User: The target is the CHRD domain-containing protein from Kofleriaceae bacterium, and the binder is a 77-residue minibinder. Every structure here is modelled, and every binding effect is a prediction from scoring those modelled interfaces, not a measurement.
Target sequence: MRTFGNVMFVMAAVLVAGCGDDDDDDDDIIDNNNVTTFDVTLTPSQETPPCPAANPNATGTASISVADNDEFIRVNQLTFTNLSSPVTAAHIHQAPPGVAGPIVFPIDVNVVPFATVAFDAADFPNPVPEGVAPNFVAFTDAVRAGDTYINVHTEACPDGEIRAQIE
Starting binder sequence: MSAAEEFFELVLDVLVDGIRNSDNPANRADAKRQLENLYVGLGGEVDADEVDFDSPEEMRELREDYRRRVRRYLAAQ

A model of the two together, with the target as the first chain:
Amino acid sequence: MRTFGNVMFVMAAVLVAGCGDDDDDDDDIIDNNNVTTFDVTLTPSQETPPCPAANPNATGTASISVADNDEFIRVNQLTFTNLSSPVTAAHIHQAPPGVAGPIVFPIDVNVVPFATVAFDAADFPNPVPEGVAPNFVAFTDAVRAGDTYINVHTEACPDGEIRAQIE
Amino acid sequence: MSAAEEFFELVLDVLVDGIRNSDNPANRADAKRQLENLYVGLGGEVDADEVDFDSPEEMRELREDYRRRVRRYLAAQ
């Protein structure tokens, strides 16, 4: 797991998202302006199955960016309130909505929300769990397709208390 | 307001609700810690124990400061 600090990279000149044909510029380094960002709200009803012990008022927010060049996935922030019990873990998982899937990336919940947590190919699980994209690059495609989710686990809800698809 | 600014408003709303309305003191304290960490990520700082979240005047000041920091943060992205 790699954390980008609160220090922003100096912007490269390229502002165009979603079109790859302008790729002759100097974007060989990580560039915060060349990402696709997903902002999501985590709720108990999105867990599969919902945890019976979940606090119905539990909620969270997350912002996740995927590098347009497939080099990293970044959790920009993760908040959670009104959980039933202490947080034990947070993860990115792979599965479509309504399906429980395997852990792909653990998220350190103690990191400052915008001192970001980033993952690259070196962080990808080895061996790759069944049901997960075969490599990091294929996994970034799964994220963009809405086939991954972020969740928060608690003592009372070891399989997860709140969840949102990354989309 | 941009979609990103609207999302940051939601983030603050969720944390302030947790600070003000959670029945559990540990959940209220955790929401305050998260607000302080959010501020650090935006390039600022706040002492959440020194804010009166029930004061309309203090909340107005907090939201104005927060919005300024969010706009600065987003412009630097």
The first mutant is F8->Y + V14->M, with both mutations on the binder's helix 1. What do they do?

Advisor: This mutant is predicted to stabilize the complex, by a plain margin, and it becomes the working design. Before the change, the binder's F8 packs against the target's F114, and V14 touches only the target's T59. Afterwards the binding pose shifts: Y8 rests on the target's Q77 instead, while M14 reaches T59, G60, T61, T79 and T81. Methionine's longer, flexible, nonpolar side chain probably helps it cover that wider patch. The mutations came together, so neither can claim the gain alone.

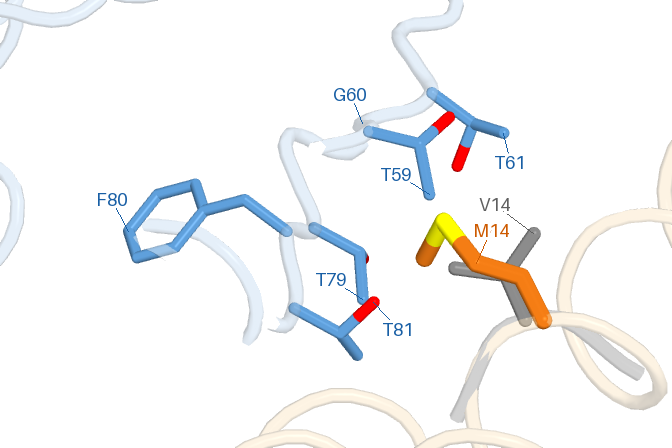
Close-up of V14->M near the target's T59, G60, T61, T79, F80 and T81, with the old side chain in gray, the new one in orange and the target's residues in blue. Only one of the repeated predictions is pictured each time, with dashes for its possible hydrogen bonds; a bond that most other predictions lack is treated as absent in the text.

User: Next is Y8->H + L15->Y, again on helix 1. Histidine keeps a ring at 8, and tyrosine puts a much larger one at 15. How does that fare?

Advisor: The predicted effect is strongly negative, so the working design stays as it was. There, Y8 lies against the target's Q77 and L15 only grazes T81. With both mutations the model finds no binding pose it trusts, so there are no new contacts to read. One possible reason is size: tyrosine may be too bulky for the place where L15 sits. The pair doesn't show which mutation does the harm.

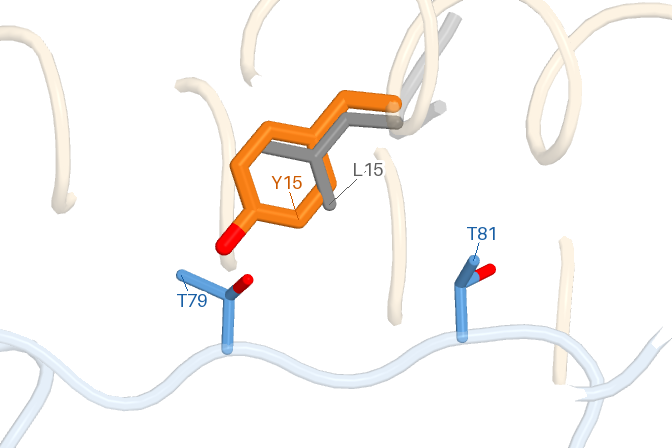
Close-up of L15->Y near the target's T79 and T81.

User: What about Y8->E + Y73->F? The first puts a negative charge on helix 1, and the second removes a hydroxyl from helix 3.

Advisor: It is predicted to destabilize the complex, plainly though not drastically, and it is not carried forward. Y8 gives up its contact with the target's Q77, and E8 finds no steady replacement. Y73 had only light contact with the target's N76 and T116, and F73 holds neither. The pose also shifts, costing the binder's F7 its contact with the target's V40, while the binder's Q77 gains a hydrogen bond to the target's N32. Glutamate has no aromatic ring to lay against the target, which may be part of the loss.

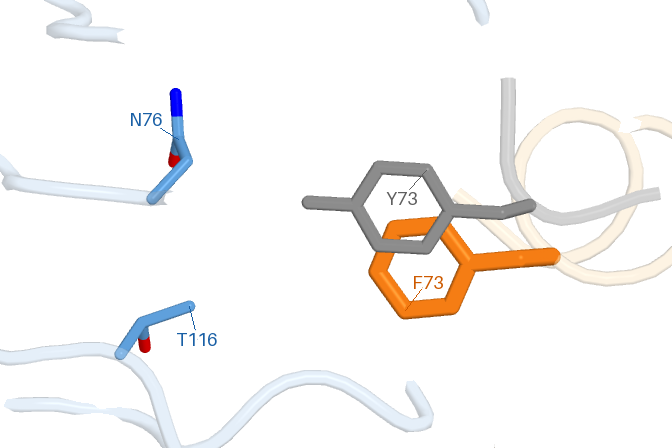
Close-up of Y73->F near the target's N76 and T116.

User: Now L10->E + V11->I, neighbors on helix 1. One swaps a nonpolar side chain for a charged one; the other adds a single carbon.

Advisor: Together they are predicted to destabilize the complex severely, and the working design is unchanged. In it, L10 lightly touches the target's T41 and T61, and V11 packs against T61. The mutant has no reliable modelled pose, so the fate of those contacts is unknown. A charge at 10, where a nonpolar side chain had met the target, is a reasonable suspect, but V11->I isn't cleared.

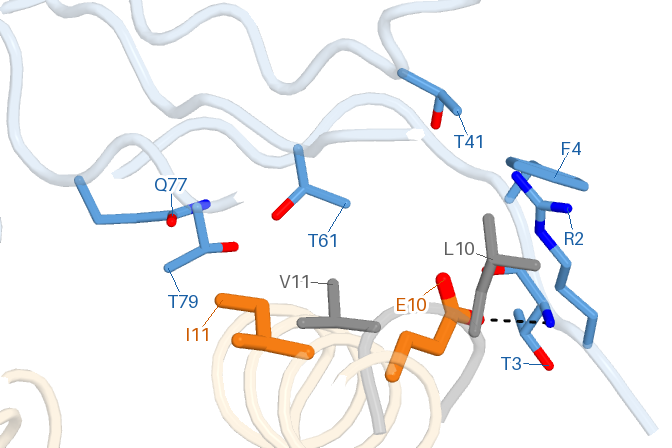
Close-up of L10->E and V11->I near the target's R2, T3, F4, T41, T61, Q77 and T79.

User: Then L15->I + G41->L. The first only reshapes a nonpolar side chain on helix 1. The second gives helix 2 a side chain where it had none.

Advisor: The predicted effect is positive and large, and this mutant becomes the working design. L15 had merely brushed the target's T81, whereas I15 packs against T79. G41 had been close to P113, F114 and A115 without much contact. L41 now packs against the target's Q77, F114 and A115, and its backbone hydrogen-bonds with the backbone of F114. Elsewhere, V11 adds contact with the target's Q77, and the side chain of Y73 hydrogen-bonds to the backbone of N76. The new nonpolar surface at 41 plausibly contributes, though the two mutations aren't separated.

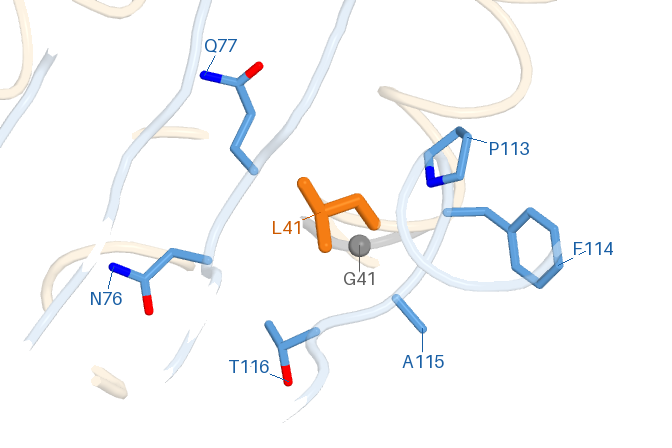
Close-up of G41->L near the target's N76, Q77, P113, F114, A115 and T116.

User: Next is Y8->F + M14->Q. Position 8 returns to its starting phenylalanine, and 14 becomes polar at a similar length.

Advisor: A large negative effect is predicted, and the mutant is set aside. M14 now packs against six target residues, T59, G60, T61, T79, F80 and T81, while Y8 still touches Q77. The mutant's pose can't be trusted, so what replaces these contacts is unclear. Glutamine's polar end may suit M14's broad contact surface poorly, but losing the Y8 hydroxyl could matter too.

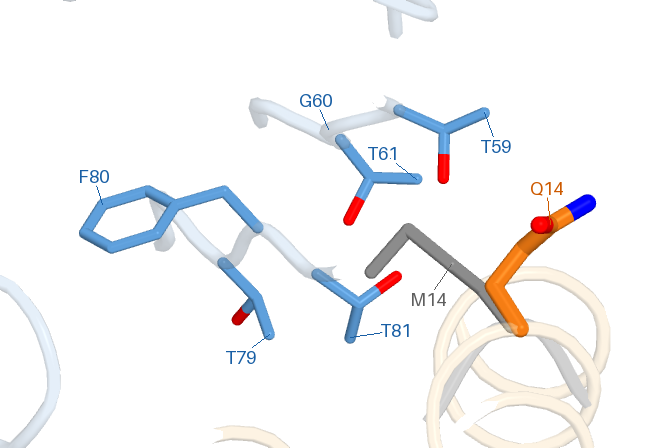
Close-up of M14->Q, laid onto the earlier design's pose, near the target's T59, G60, T61, T79, F80 and T81.

User: How about Q34->N + Q77->K? One shortens an amide side chain on helix 2, and the other puts a positive charge near the binder's C-terminus.

Advisor: This pair is predicted to destabilize the complex by a wide margin, so the working design holds. Its Q34 packs against the target's T79 and F80, and its side chain hydrogen-bonds to the backbone of F80. The binder's Q77 only skims the target's N33, R74 and N76. No dependable pose emerges for the mutant. Asparagine is one carbon shorter than glutamine and may not reach as far, although the lysine could equally be at fault.

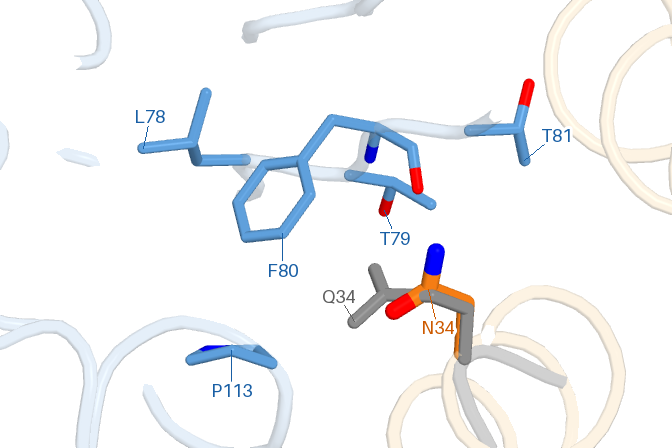
Close-up of Q34->N, laid onto the earlier design's pose, near the target's L78, T79, F80, T81 and P113.

User: And M14->Y + N27->Q? That is an aromatic ring on helix 1 and a longer amide on helix 2.

Advisor: The complex is again predicted to be far less stable, and neither mutation is kept. They alter M14, with its six target contacts, and N27, which packs against the target's N82. The model settles on no credible pose. Tyrosine is bulkier and more rigid than methionine, so it may not fit the same space; the contribution of N27->Q can't be told apart.

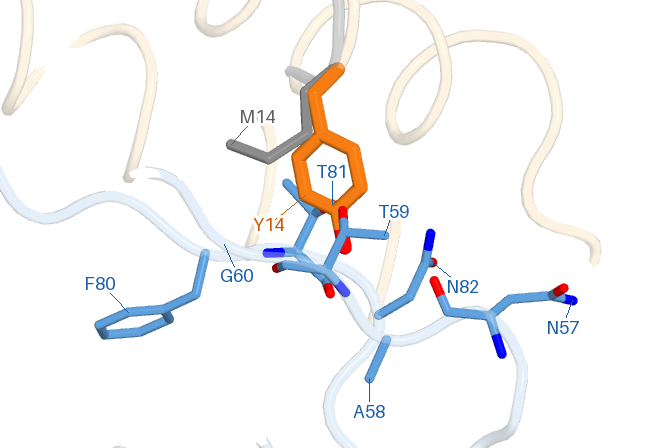
Close-up of M14->Y, laid onto the earlier design's pose, near the target's N57, A58, T59, G60, F80, T81 and N82.

User: Consider I15->Q + A76->E, a polar side chain on helix 1 and a charged one on helix 3, where A76 has no steady target contact.

Advisor: The predicted effect is strongly negative, even though hydrogen bonds are gained, and the working design remains. Q15's side chain bonds to the backbone of the target's F80, the backbone of E76 bonds to N32, and the binder's Q77 bonds to R74. In exchange, I15's packing on T79 disappears, Q34 loses its own contact with T79, and the pose shifts. The new polar contacts apparently don't repay the lost nonpolar packing.

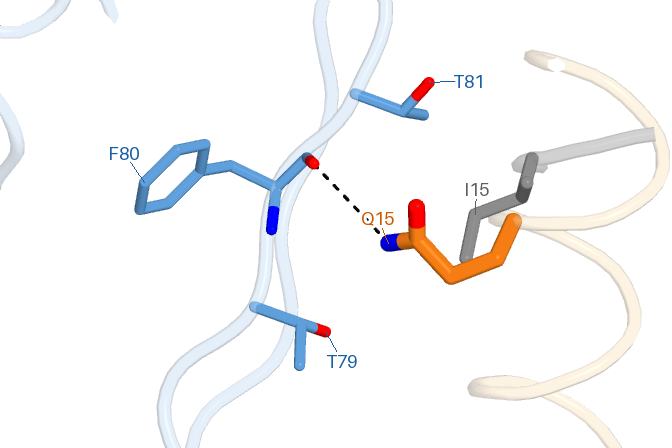
Close-up of I15->Q near the target's T79, F80 and T81.

User: Next, F7->Y + M14->S on helix 1: one added hydroxyl, and one long side chain cut very short.

Advisor: A severe loss of stability is predicted, and the mutant is dropped. In the working design F7 packs against the target's D39, V40, T61 and A62, beside M14's broad contact. The mutant yields no pose worth reading. Serine is too small to cover what methionine covers, which could explain much of the loss, but F7->Y remains untested alone.

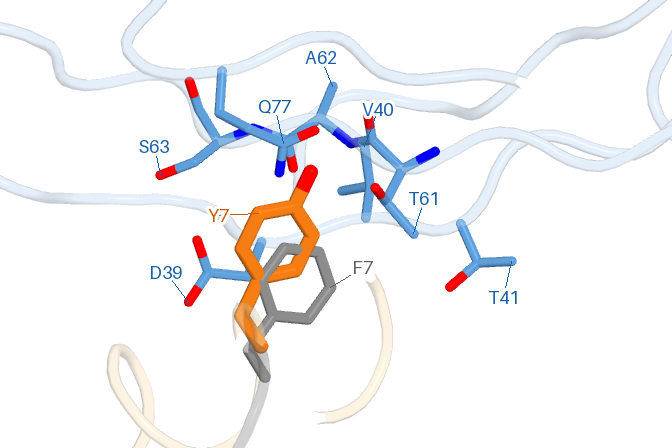
Close-up of F7->Y, laid onto the earlier design's pose, near the target's D39, V40, T41, T61, A62, S63 and Q77.

User: What of F7->W + N37->M? Tryptophan keeps position 7 aromatic but larger, and methionine makes 37 on helix 2 nonpolar.

Advisor: It is predicted to destabilize the complex strongly, so nothing changes in the working design. The contacts don't explain why. W7 keeps all four of F7's target neighbors and adds a hydrogen bond to the target's Q77, and M37 still packs against P113 and F114 as N37 did. The only listed loss is M14's contact with T81, which seems small beside the predicted effect.

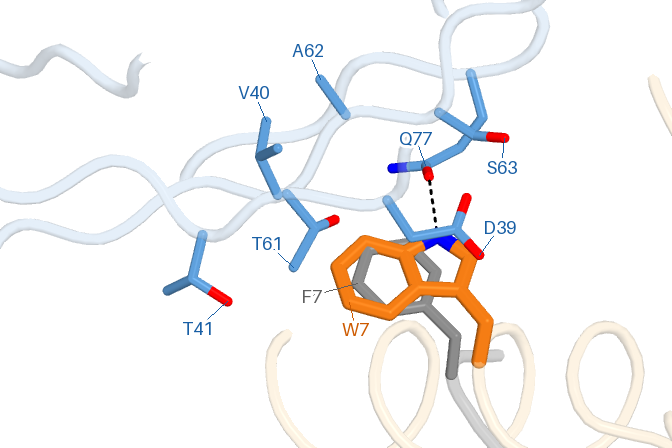
Close-up of F7->W near the target's D39, V40, T41, T61, A62, S63 and Q77.

User: Then F7->T + L41->F, which removes a ring from helix 1 and adds one to helix 2.

Advisor: The prediction is heavily negative, and the mutant goes no further. F7's four-residue contact and L41's packing on the target's Q77, F114 and A115 are both at stake, and the modelled pose is too uncertain to show what survives. Threonine is much smaller than phenylalanine and has no ring, so poorer coverage at 7 is likely, while the effect of F41 stays open.

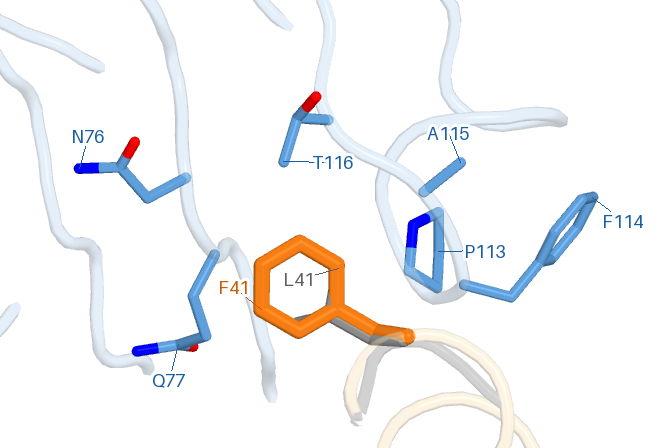
Close-up of L41->F, laid onto the earlier design's pose, near the target's N76, Q77, P113, F114, A115 and T116.

User: Now V11->I + L41->G. The second mutation restores the starting glycine.

Advisor: This mutant is predicted to be much less stable, and the working design keeps V11 and L41. V11 packs against the target's T61 and Q77. Glycine has no side chain with which to replace L41's packing, a likely source of loss. Still, no trustworthy pose is available, and V11->I may add to the damage.

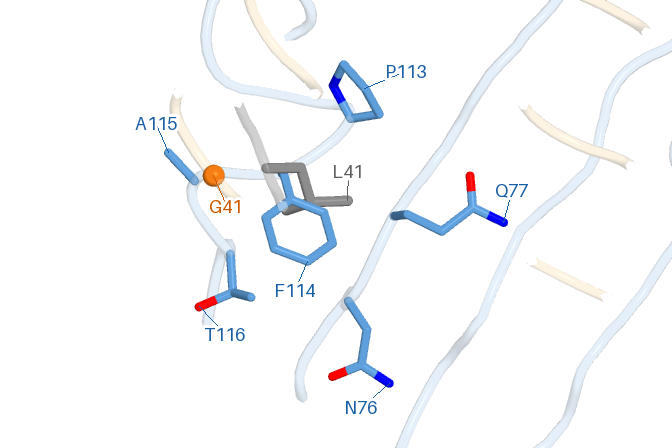
Close-up of L41->G near the target's N76, Q77, P113, F114, A115 and T116.

User: Next comes F7->Y + I15->V, two small changes on helix 1: a hydroxyl gained and a carbon lost.

Advisor: Small as they look, they are predicted to destabilize the complex greatly, and neither is adopted. F7 packs against D39, V40, T61 and A62 of the target, and I15 against T79. With no firm pose for the mutant, the contacts can't explain so large an effect or divide it between the two mutations.

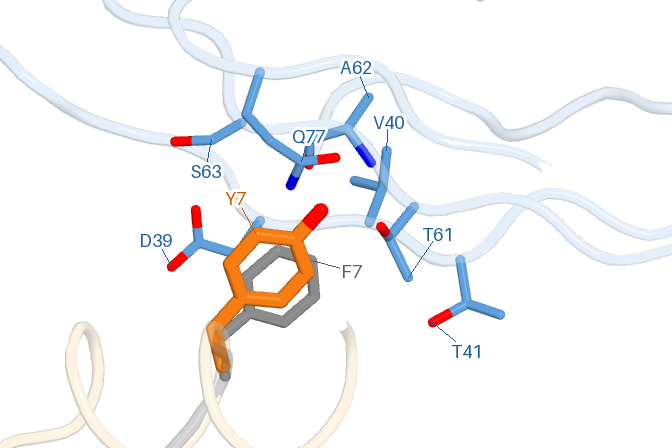
Close-up of F7->Y, laid onto the earlier design's pose, near the target's D39, V40, T41, T61, A62, S63 and Q77.

User: And S22->G + L41->Y, one in a loop and one on helix 2?

Advisor: The predicted effect is negative and large, leaving the working design in place. S22 hydrogen-bonds to the target's N82, and glycine has no side chain to do the same. L41->Y swaps a compact nonpolar group for a larger ring with a hydroxyl. The mutant's pose is unreliable, so the blame can't be assigned.

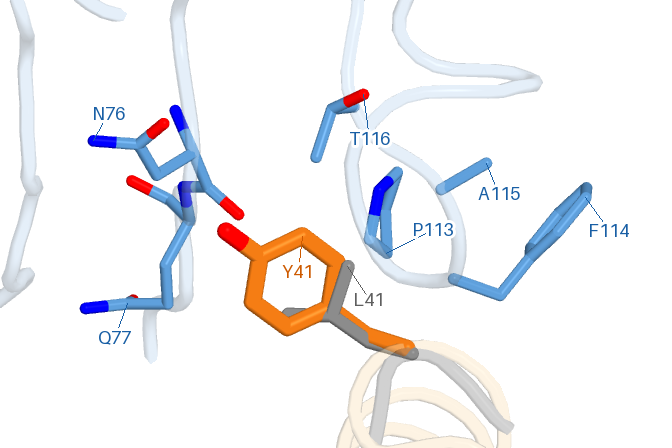
Close-up of L41->Y, laid onto the earlier design's pose, near the target's N76, Q77, P113, F114, A115 and T116.

User: Which design is the overall best?

Advisor: It is the mutant that brought in L15->I + G41->L on top of F8->Y + V14->M. It carries those four mutations, and its complex is predicted to be far more stable than the starting one.
Final binder sequence: MSAAEEFYELVLDMIVDGIRNSDNPANRADAKRQLENLYVLLGGEVDADEVDFDSPEEMRELREDYRRRVRRYLAAQ

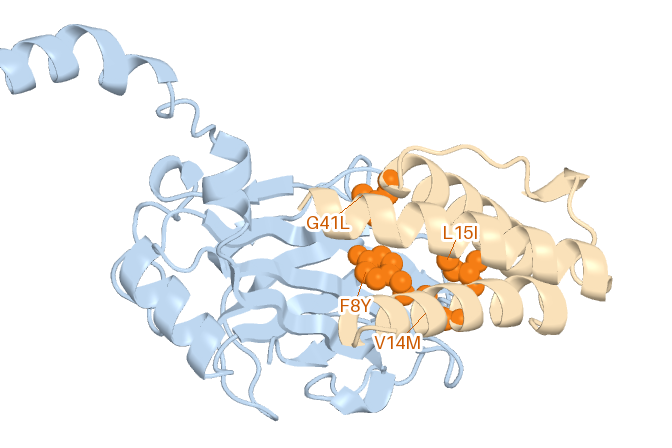
The whole final complex, with the target in pale blue, the binder in pale orange and the side chains that differ from the start as orange spheres.

User: So what does this target want from a binder?

Advisor: The predictions favor a largely nonpolar helix 1 face. F7 covers the target's D39, V40, T61 and A62, and mutants with tyrosine, tryptophan or threonine there all do worse. V11 packs against T61 and Q77, M14 spans T59 to T61 and T79 to T81, and I15 meets T79. A long, flexible, nonpolar side chain looks best at 14, where glutamine, tyrosine and serine all appear in weaker mutants. Tyrosine is the favored choice at 8, against Q77.

On helix 2, the predictions favor leucine at 41, packed against the target's Q77, F114 and A115; glycine, phenylalanine and tyrosine there all come with large predicted losses. Polar side chains have a place around this nonpolar core: Q34 bonding to the backbone of F80, S22 bonding to N82, N27 packing on N82, and Y73 bonding to the backbone of N76.

What to avoid, on these predictions, is charge at 8 or 10, polar replacements at 14 or 15, and trading packing for a few new hydrogen bonds. Since every mutant paired two mutations, these are leanings for each position, not isolated effects.